Editing a minibinder against a DUF4136 protein

The starting design is a helical minibinder of 78 residues, set against a DUF4136 domain-containing protein from Insolitispirillum peregrinum. Every structure and binding effect described here is computed, and none is measured.

Target sequence: MLRRVITGLAVLASSLLGACEDAPVSTVLYSSGQASTYLDYVASRGALLVEPLNNPFSVGQTWFSETLAGMVRNSISYRTLSTTGDERRAMETKFRLRFVFDPPDGYDPRQMCQGVAPAEHQTRDHLVVLAVFCNDGEMEAAVRGSVIYPNQPGDKQFEALINQMIRQMFAPPSPGGP

Starting binder sequence: MTAREFMFDAARVFEFDLEEYLKFNEVLERKLEKKGKTLDDDISDLIKLFFDVLGEELKDKGFSPEEIEKTFEKILKR

Here is the predicted structure of the unmutated complex.
């Protein structure tokens, strides 16, 4: 009886510990401390522009841009926020959120706010994502993330990665500090 | 409703530009600090504070005191 219970618990524990679920990893590279405030301002005026500067998937660019914009919108539940991938539908477009996928080693995320996509891609067993929030040419926040390479934007691990990165970028200010 | 939420709604209704938004949040935060509060505290009982922070600028934009008060009350009812 006791050995069977221990074996059952060990199997369940091993399944939980050894699960093949791919958890995204992300890190804030830079924050001016102003990104949340500027996001709130843009949201008070209209839709936030979301711009992938490249596309790691075999899908159309317009569809990918709008799909990614929808994921950004859904990542921020504490704020009324509209997003779009179409610059003509956005407001306050000096503020925009840009993405680069699979950048080569040494690519500087500040170039994303200058509109400079990497010339080449480095595809690995994990998709690497850079996200920056731009105030015109100035980078206000940057996050790097990675996840096991998804087959399509709708894959659970890709959505989880985007959600995590955006929440880190725009975390609400804590009481008593920036 | 927090002070931050009120300012977001006011910015949308009165169409603040970026400089106004930043300035008013800074002034409001300073005044709240004197009362031992932050932008994330509930401030429904402090409508006069928002008149202090916003009133003169809104009058300069052409809003009457009656319009400002009615709008503030509408925002606070959310």
């Amino acid at each position: 009886m006791l050995r069977r219970v221990i074996t059952g618990l060990a199997v369940l524990a091993s399944s939980l510990l050894g699960a093949c679920e791919d958890a995204p990893v992300s890190t804030v590279l830079y924050s001016s401390g102003q990104a949340s405030t500027y996001l709130d301002y843009v949201a008070s005026r209209g839709a936030l522009l979301v711009e992938p500067l490249n596309n790691p998937f075999s899908v159309g660019q317009t569809w990918f841009s709008e799909t990614l914009a929808g994921m950004v919108r859904n990542s921020i539940s504490y704020r009324t926020l509209s997003t779009t991938g179409d610059e003509r539908r956005a407001m306050e477009t000096k503020f925009r959120l840009r993405f680069v996928f699979d950048p080569p080693d040494g690519y500087d995320p500040r170039q994303m706010c200058q509109g400079v996509a990497p010339a080449e891609h480095q595809t690995r067993d994990h998709l690497v994502v850079l996200a920056v929030f731009c105030n015109d040419g100035e980078m206000e926040a940057a996050v790097r993330g990675s996840v096991i390479y998804p087959n399509q934007p709708g894959d659970k691990q890709f959505e989880a990665l985007i959600n995590q990165m955006i929440r880190q970028m725009f975390a609400p200010p804590s009481p008593g500090g920036p | 409703m927090t002070a931050r939420e009120f300012m977001f709604d006011a910015a949308r209704v009165f169409e603040f530009d970026l400089e106004e938004y930043l300035k008013f949040n800074e002034v409001l935060e300073r005044k709240l600090e004197k009362k031992g509060k932050t932008l994330d505290d509930d401030i429904s009982d402090l409508i006069k504070l928002f008149f202090d922070v916003l009133g003169e600028e809104l009058k300069d934009k052409g809003f009457s005191p009656e319009e400002i008060e009615k709008t503030f009350e509408k925002i606070l009812k959310r």

The binder lays its first two helices against a helical stretch of the target. From helix 1, Phe8 rests on the target's Asp40, Ala43, Ser44 and Arg79, and Arg12 lies against target Ser44. From helix 2, Leu18 meets the target's Tyr38, Tyr41 and Phe95, Tyr21 covers target Asp40 and Tyr41, and Leu22 touches target Tyr38. Each mutant is built on the running best and compared with it, and edited residues always belong to the binder.

1. The first mutant changes Glu15 to Tyr, Tyr21 to Phe and the binder's Asp40 to Ser. Tyr21 sits on target Asp40 and Tyr41, while the other two, both in loops, only brush target Arg45 and Pro173 respectively. Is binding preserved? No, it is predicted to fall, and the starting design stays. The mutant has no reliable placement on the target, and the loss cannot be assigned to any one edit.

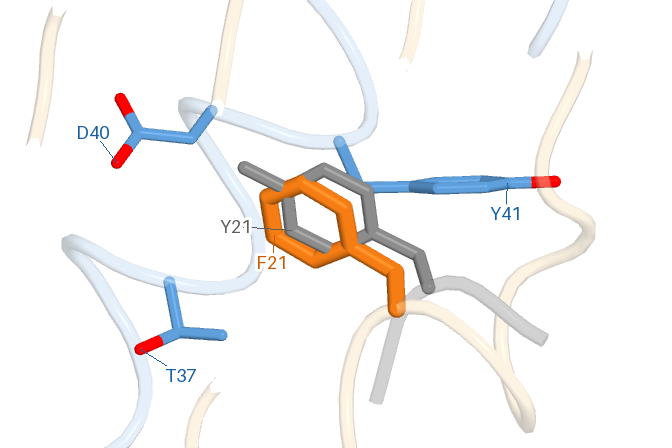
Tyr21 to Phe near target Thr37, Asp40 and Tyr41, with the old side chain gray, the new one orange and the target's residues blue. Only one of the repeated predictions is pictured each time, with dashes for its possible hydrogen bonds; only those that persist from model to model count as bonds in the text.

2. Ala11, in helix 1, grazes target Ser44. Could you order Ala11 to Tyr without worrying about binding? No, predicted binding drops sharply. No convincing complex emerges, perhaps because a large ring cannot fit where a methyl group already reaches the target.

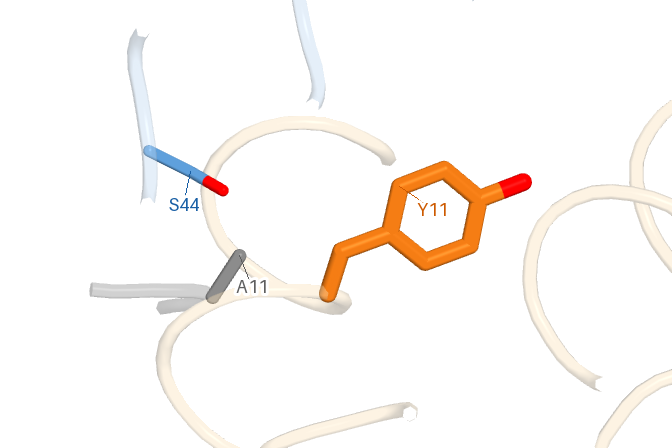
Ala11 to Tyr beside target Ser44.

3. Arg4, early in helix 1, lightly touches the target's Asp40, Arg79 and Pro173. Is Arg4 to Val an improvement? No, it is a predicted regression, and the binder's position becomes uncertain. Valine is short and neutral, so it may give up a useful attraction to target Asp40.

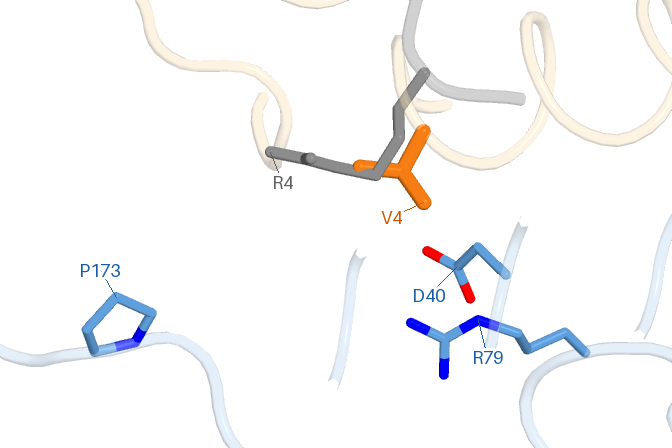
Arg4 to Val with target Asp40, Arg79 and Pro173.

4. This mutant combines Glu5 to Asp in helix 1 with Tyr21 to Phe, Asn25 to Lys and Glu29 to Met in helix 2. Only Tyr21 has steady contacts, with target Asp40 and Tyr41. Does binding survive? In the prediction it survives and improves, so all four edits enter the running best. Asp5 forms a salt bridge with target Arg79, and Lys25 forms one with target Asp40 while hydrogen bonding to target Thr37. Phe21 keeps the tyrosine's partners and adds target Ser44, while Met29 makes no lasting contact. Arg4 now pairs with target Asp40 and engages target Tyr78, though Phe8, Arg12 and Leu22 lose their packing against target Arg79, Ser44 and Tyr38 respectively. Better charge matching is a plausible cause, but no edit can be credited alone.

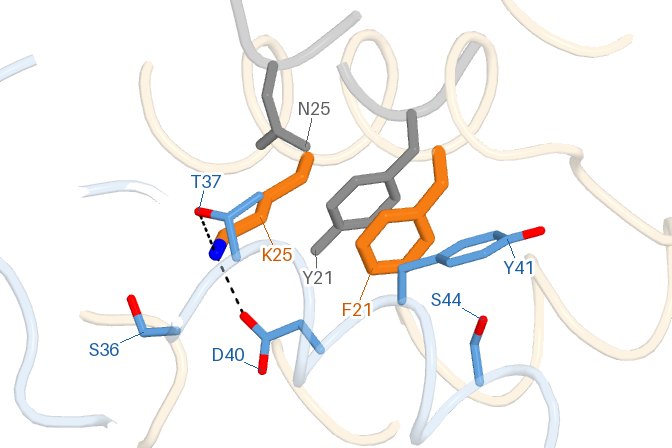
Tyr21 to Phe and Asn25 to Lys with target Thr37, Asp40, Tyr41 and Ser44.

5. Phe21 now lies across the target's Asp40, Tyr41 and Ser44. Is Phe21 to Leu safe to order? No, binding is expected to drop steeply. The mutant finds no dependable fit. Leucine is also hydrophobic, so the likely difference is shape: a broad, flat ring may cover this part of the target helix better.

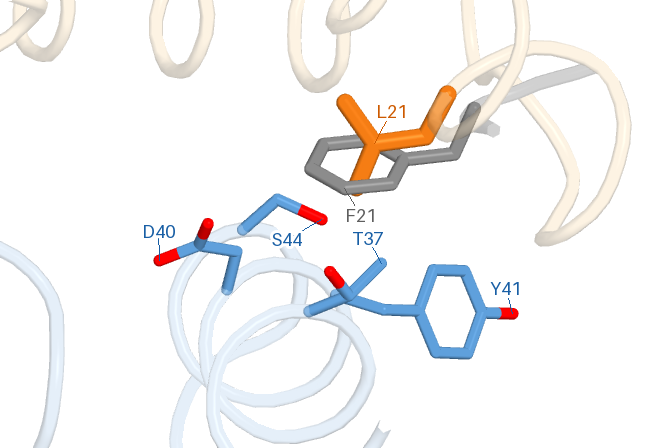
Phe21 to Leu with target Thr37, Asp40, Tyr41 and Ser44.

6. Phe8, in helix 1, presses against the target's Asp40, Ala43 and Tyr78. Does Phe8 to Ile improve binding? Yes, the predicted gain is large, and this becomes the running best. Ile8 keeps those partners and adds target Ser44. Arg12 regains its packing on that serine, and Lys25 settles against target Thr37. The more compact side chain probably lets the helices seat more snugly.

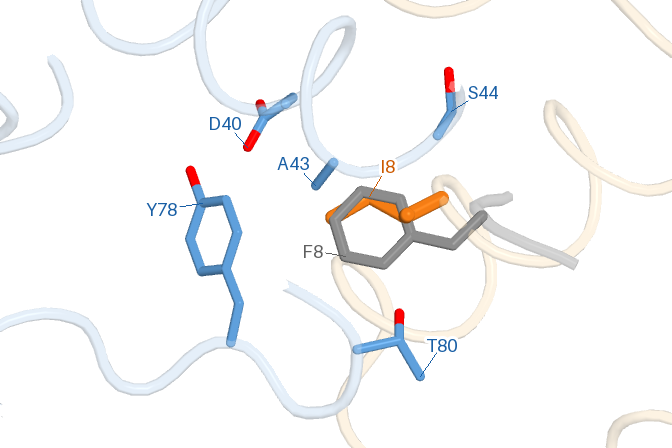
Phe8 to Ile among target Asp40, Ala43, Ser44 and Tyr78.

7. Next come Arg12 to Ile, Glu15 to Asn, Phe16 to Met and Phe21 to Leu. Arg12 rests on target Ser44 and hydrogen bonds to target Thr80 and the backbone of target Ala43. Glu15 and Phe16 skim target Arg45, with Phe16 also near target Tyr41, and Phe21 covers target Asp40 and Tyr41. Is binding retained? No, it is predicted to be much weaker. Asn15 and the backbone of Met16 gain hydrogen bonds to target Arg45, and Leu21 keeps the ring's partners. Ile12, however, retains only the Ser44 contact. Its lost hydrogen bonds and the missing ring at 21 may both contribute.

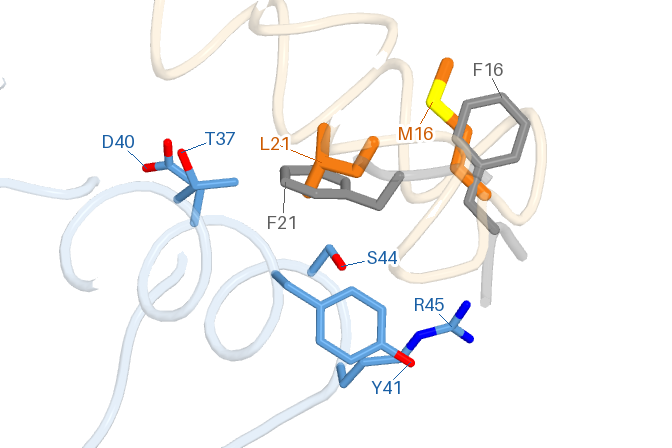
Phe21 to Leu and Phe16 to Met with target Asp40, Tyr41 and Arg45.

8. Here Ile8 goes to Lys, Ala11 to Lys and Asp17 to Glu. Ile8 nestles among the target's Asp40, Ala43, Ser44 and Tyr78, while Ala11 grazes target Ser44 and Asp17 grazes target Tyr41. Could you order this without risking binding? No, a severe loss is predicted, with no trustworthy bound arrangement. Long, charged side chains may be hard to accommodate at 8 and 11, though neither is tested alone.

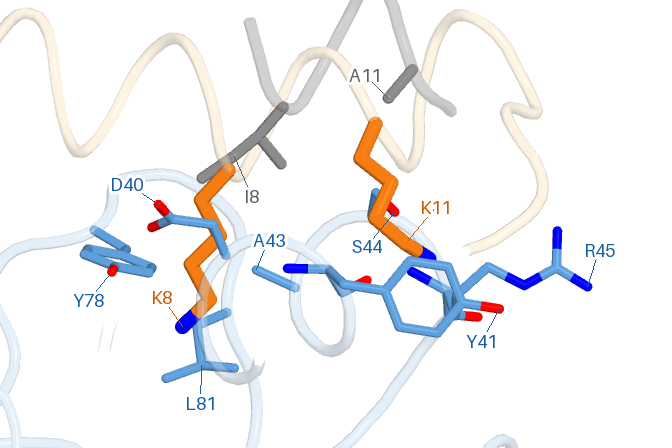
Ile8 to Lys and Ala11 to Lys, overlaid on the earlier pose, near target Asp40, Ala43, Ser44 and Tyr78.

9. This mutant changes Ala10 to Leu in helix 1, Glu26 to Lys in helix 2 and Glu67 to Asp in helix 4. None of the three has a steady partner on the target. Is it an improvement? Yes, predicted binding improves, and all three edits join the running best. The new side chains also stay clear of the target, so contacts do not explain the gain.

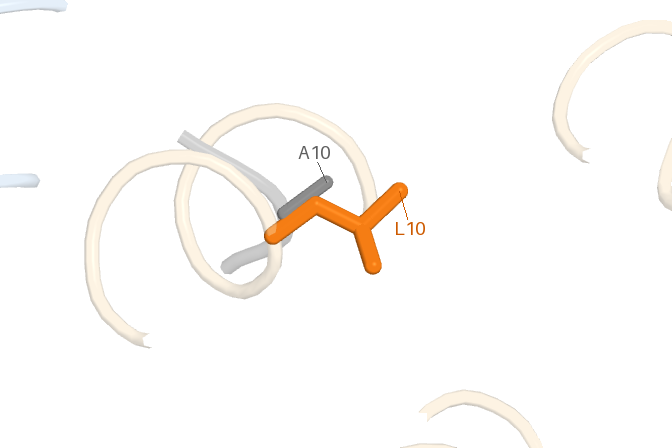
Ala10 to Leu, with no target residue close enough to draw.

10. The edits are Ile8 to Leu, Asp17 to Tyr and Phe21 to Leu. Ile8 and Phe21 flank target Asp40, reaching target Tyr78 and Tyr41 respectively, and Asp17 just brushes target Tyr41. Is binding preserved? No, computed binding falls a long way, and the pose is unresolved. Leu21 has already done badly alone, so this says little about leucine at 8 or tyrosine at 17.

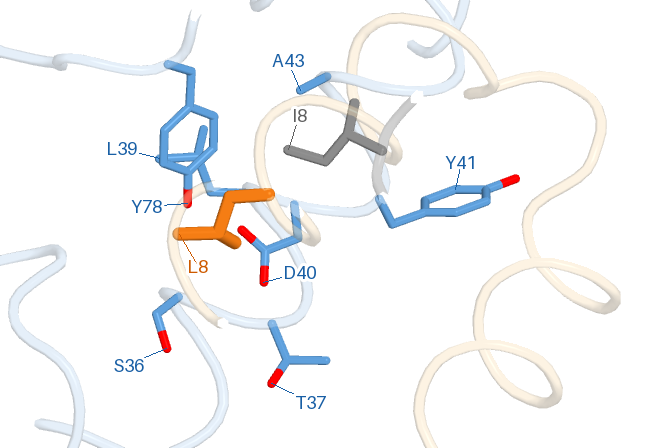
Ile8 to Leu, overlaid on the earlier pose, with target Asp40, Ala43 and Tyr78.

11. Now Asp9 goes to Asn, Ala11 to Tyr, Phe16 to Val and Lys25 to Ala. Asp9 forms a salt bridge with target Arg79, and Lys25 bonds to target Asp40 and Thr37. Ala11 lightly touches target Ser44, as Phe16 does target Tyr41 and Arg45. Can you order it and expect binding to hold? No, a large drop is predicted, with no credible docking. The edits remove charges that pair with the target and repeat the bulky Tyr11, and either could be responsible.

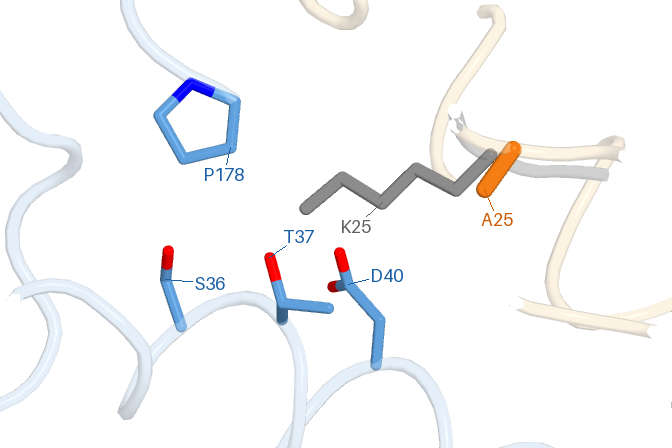
Lys25 to Ala, overlaid on the earlier pose, near target Ser36, Thr37 and Asp40.

12. The binder's last residue, Arg78, sits close to the like charge of target Arg79. Does Arg78 to His make a better binder? No, the prediction is a step backward. His78 makes only glancing contact with target Arg79. Removing a repulsion would ordinarily help, so the contacts leave this result unexplained.

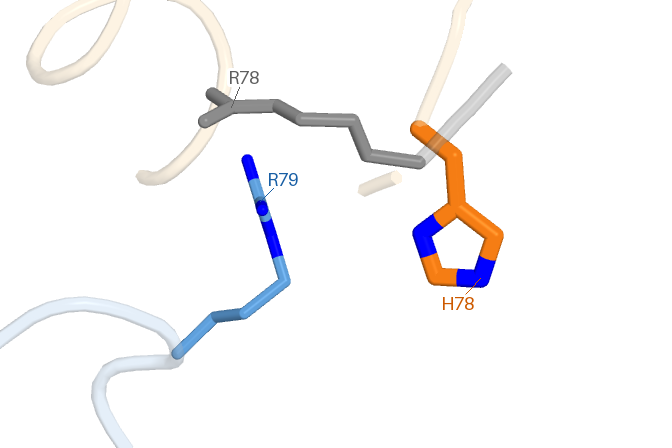
The binder's Arg78 to His beside target Arg79.

13. This mutant carries Arg4 to Leu, Met7 to Lys and Leu18 to Tyr. Arg4 pairs with target Asp40 and lies along target Tyr78, and Met7 also leans on target Asp40. Leu18 sits among the target's Tyr38, Tyr41 and Phe95, its backbone hydrogen bonded to that Tyr41. Does binding hold up? No, it is predicted to weaken greatly, and no clear binding mode appears. Leu4 cannot form the salt bridge and Tyr18 may crowd the aromatic patch, but their effects cannot be separated.

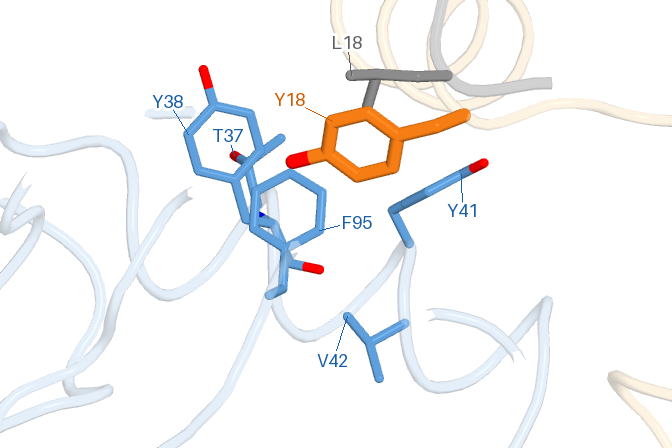
Leu18 to Tyr, overlaid on the earlier pose, with target Tyr38, Tyr41 and Phe95.

14. The next edits are Asp5 to Glu, Glu15 to Tyr, Phe21 to Tyr and Arg78 to Lys. Asp5 rests on target Arg79 and hydrogen bonds to its backbone, with the binder's Arg78 nearby. Glu15 grazes target Arg45, and Phe21 covers target Asp40 and Tyr41. Is this a safe order? No, binding is expected to fall heavily. Tyr15 and Tyr21 keep the old contacts, and Lys78 has none that last. Glu5 still touches target Arg79 but loses the hydrogen bond, while Met7's packing and Lys25's salt bridge with target Asp40 both disappear. Together the edits may shift the binder enough to loosen these links.

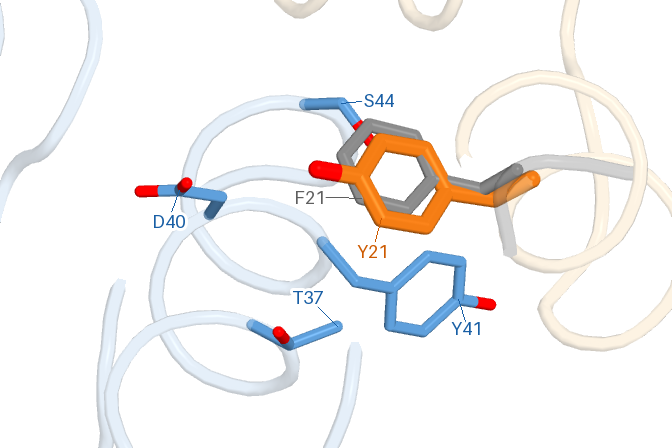
Phe21 to Tyr with target Thr37, Asp40, Tyr41 and Ser44.

15. Here Arg4 goes to His, Phe16 to Met and Leu18 to His. Arg4 engages target Asp40 and Tyr78, Phe16 skims target Tyr41 and Arg45, and Leu18 fills the target's aromatic patch. Does this improve binding? No, it is a major predicted regression. His4 trades the salt bridge for a hydrogen bond and leaves target Tyr78. His18 loses target Tyr38 and the backbone bond to target Tyr41, while Met16 changes little. Phe21 gains target Thr37, but Asp5 leaves target Arg79 and Ile8 leaves target Tyr78. The histidines probably loosen both ends of the interface.

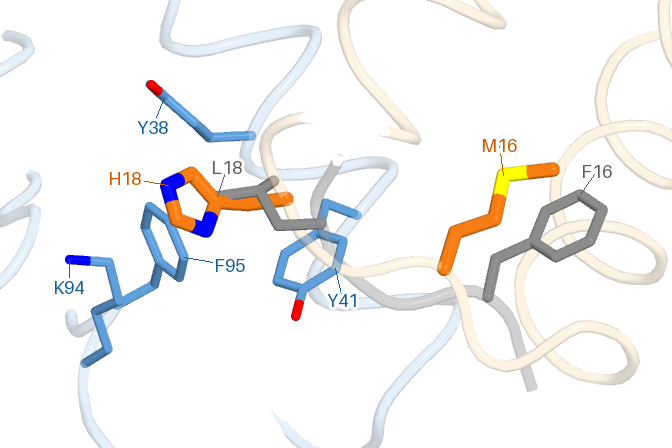
Leu18 to His and Phe16 to Met with target Tyr38, Tyr41 and Phe95.

16. Met29, in helix 2, has no steady contact with the target. Is binding preserved with Met29 to Val? Yes, predicted binding is essentially unchanged, and the running best keeps its methionine. Val29 has no lasting partner either, which probably explains why the swap is tolerated.

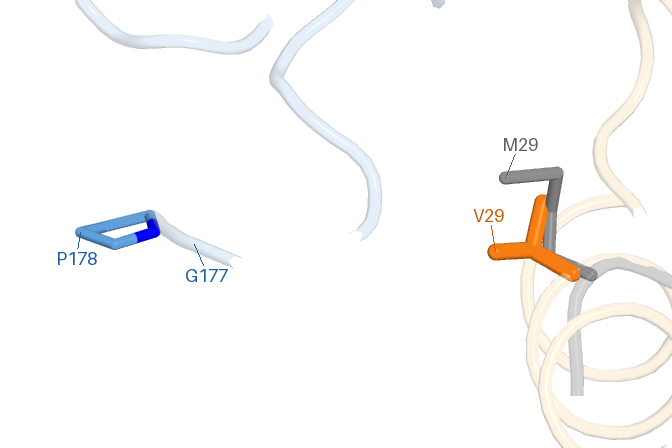
Met29 to Val near target Gly177 and Pro178.

17. Asp5 lies against target Arg79 and accepts a hydrogen bond from its backbone. Could you order Asp5 to Ile without concern? No, binding is predicted to drop. Ile5 only brushes target Ser77 and Arg79. A short, polar side chain seems to suit this spot, since isoleucine cannot accept that bond and the longer glutamate also missed it.

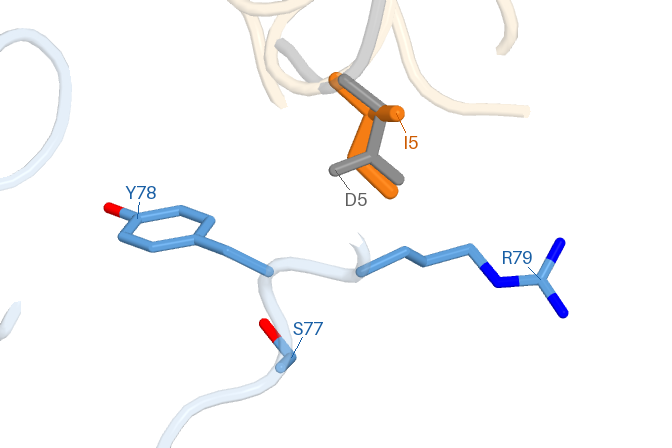
Asp5 to Ile with target Ser77, Tyr78 and Arg79.

18. This mutant changes Ile8 to Glu, Lys25 to Thr, Met29 to Glu and Ile75 to Leu. Ile8 sits among the target's Asp40, Ala43, Ser44 and Tyr78, and Lys25 bonds to target Thr37 and Asp40. Met29 is free of the target, and Ile75, in helix 4, grazes target Arg79. Is it an improvement? No, predicted binding is far worse, and the complex is poorly defined. Placing an acid beside target Asp40 while removing its lysine partner is a plausible cause, though no edit is isolated.

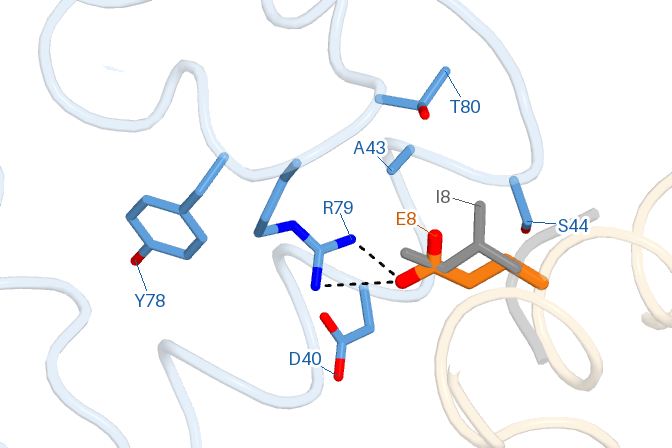
Ile8 to Glu with target Asp40, Ala43, Ser44 and Tyr78.

The best design overall is mutant 9, which has a confidently modelled interface and is predicted to bind far better than the start. It carries Glu5 to Asp, Phe8 to Ile, Ala10 to Leu, Tyr21 to Phe, Asn25 to Lys, Glu26 to Lys, Glu29 to Met and Glu67 to Asp.

Final binder sequence: MTARDFMIDLARVFEFDLEEFLKFKKVLMRKLEKKGKTLDDDISDLIKLFFDVLGEELKDKGFSPEDIEKTFEKILKR

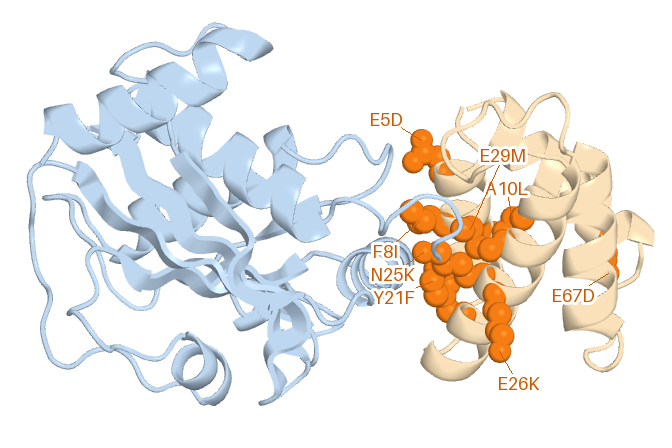
The whole final complex, with the target pale blue, the binder pale orange and side chains that differ from the start as orange spheres.

The predictions favor a binder that surrounds target Asp40 with close packing and positive charge. The packing comes from a compact, hydrophobic Ile8, which also reaches target Ala43, Ser44 and Tyr78, and an aromatic Phe21, which extends to target Tyr41. The charge comes from Arg4 and Lys25. Target Arg79 is best met by short acids, Asp5 at its backbone and Asp9 at its side chain. The hydrophobic Leu18 fits the target's Tyr38, Tyr41 and Phe95, and Arg12 supplies hydrogen bonds to target Ala43 and Thr80. Support is firmest at binder positions 4, 5, 8 and 21, where single edits back up the contacts.

The predictions argue against a bulky ring at binder position 11, leucine at 21, valine at 4, isoleucine at 5 and histidine at 78. More tentatively, since these come only in combinations, they disfavor a charge at 8, a polar ring at 18 and the removal of Arg12 or Lys25.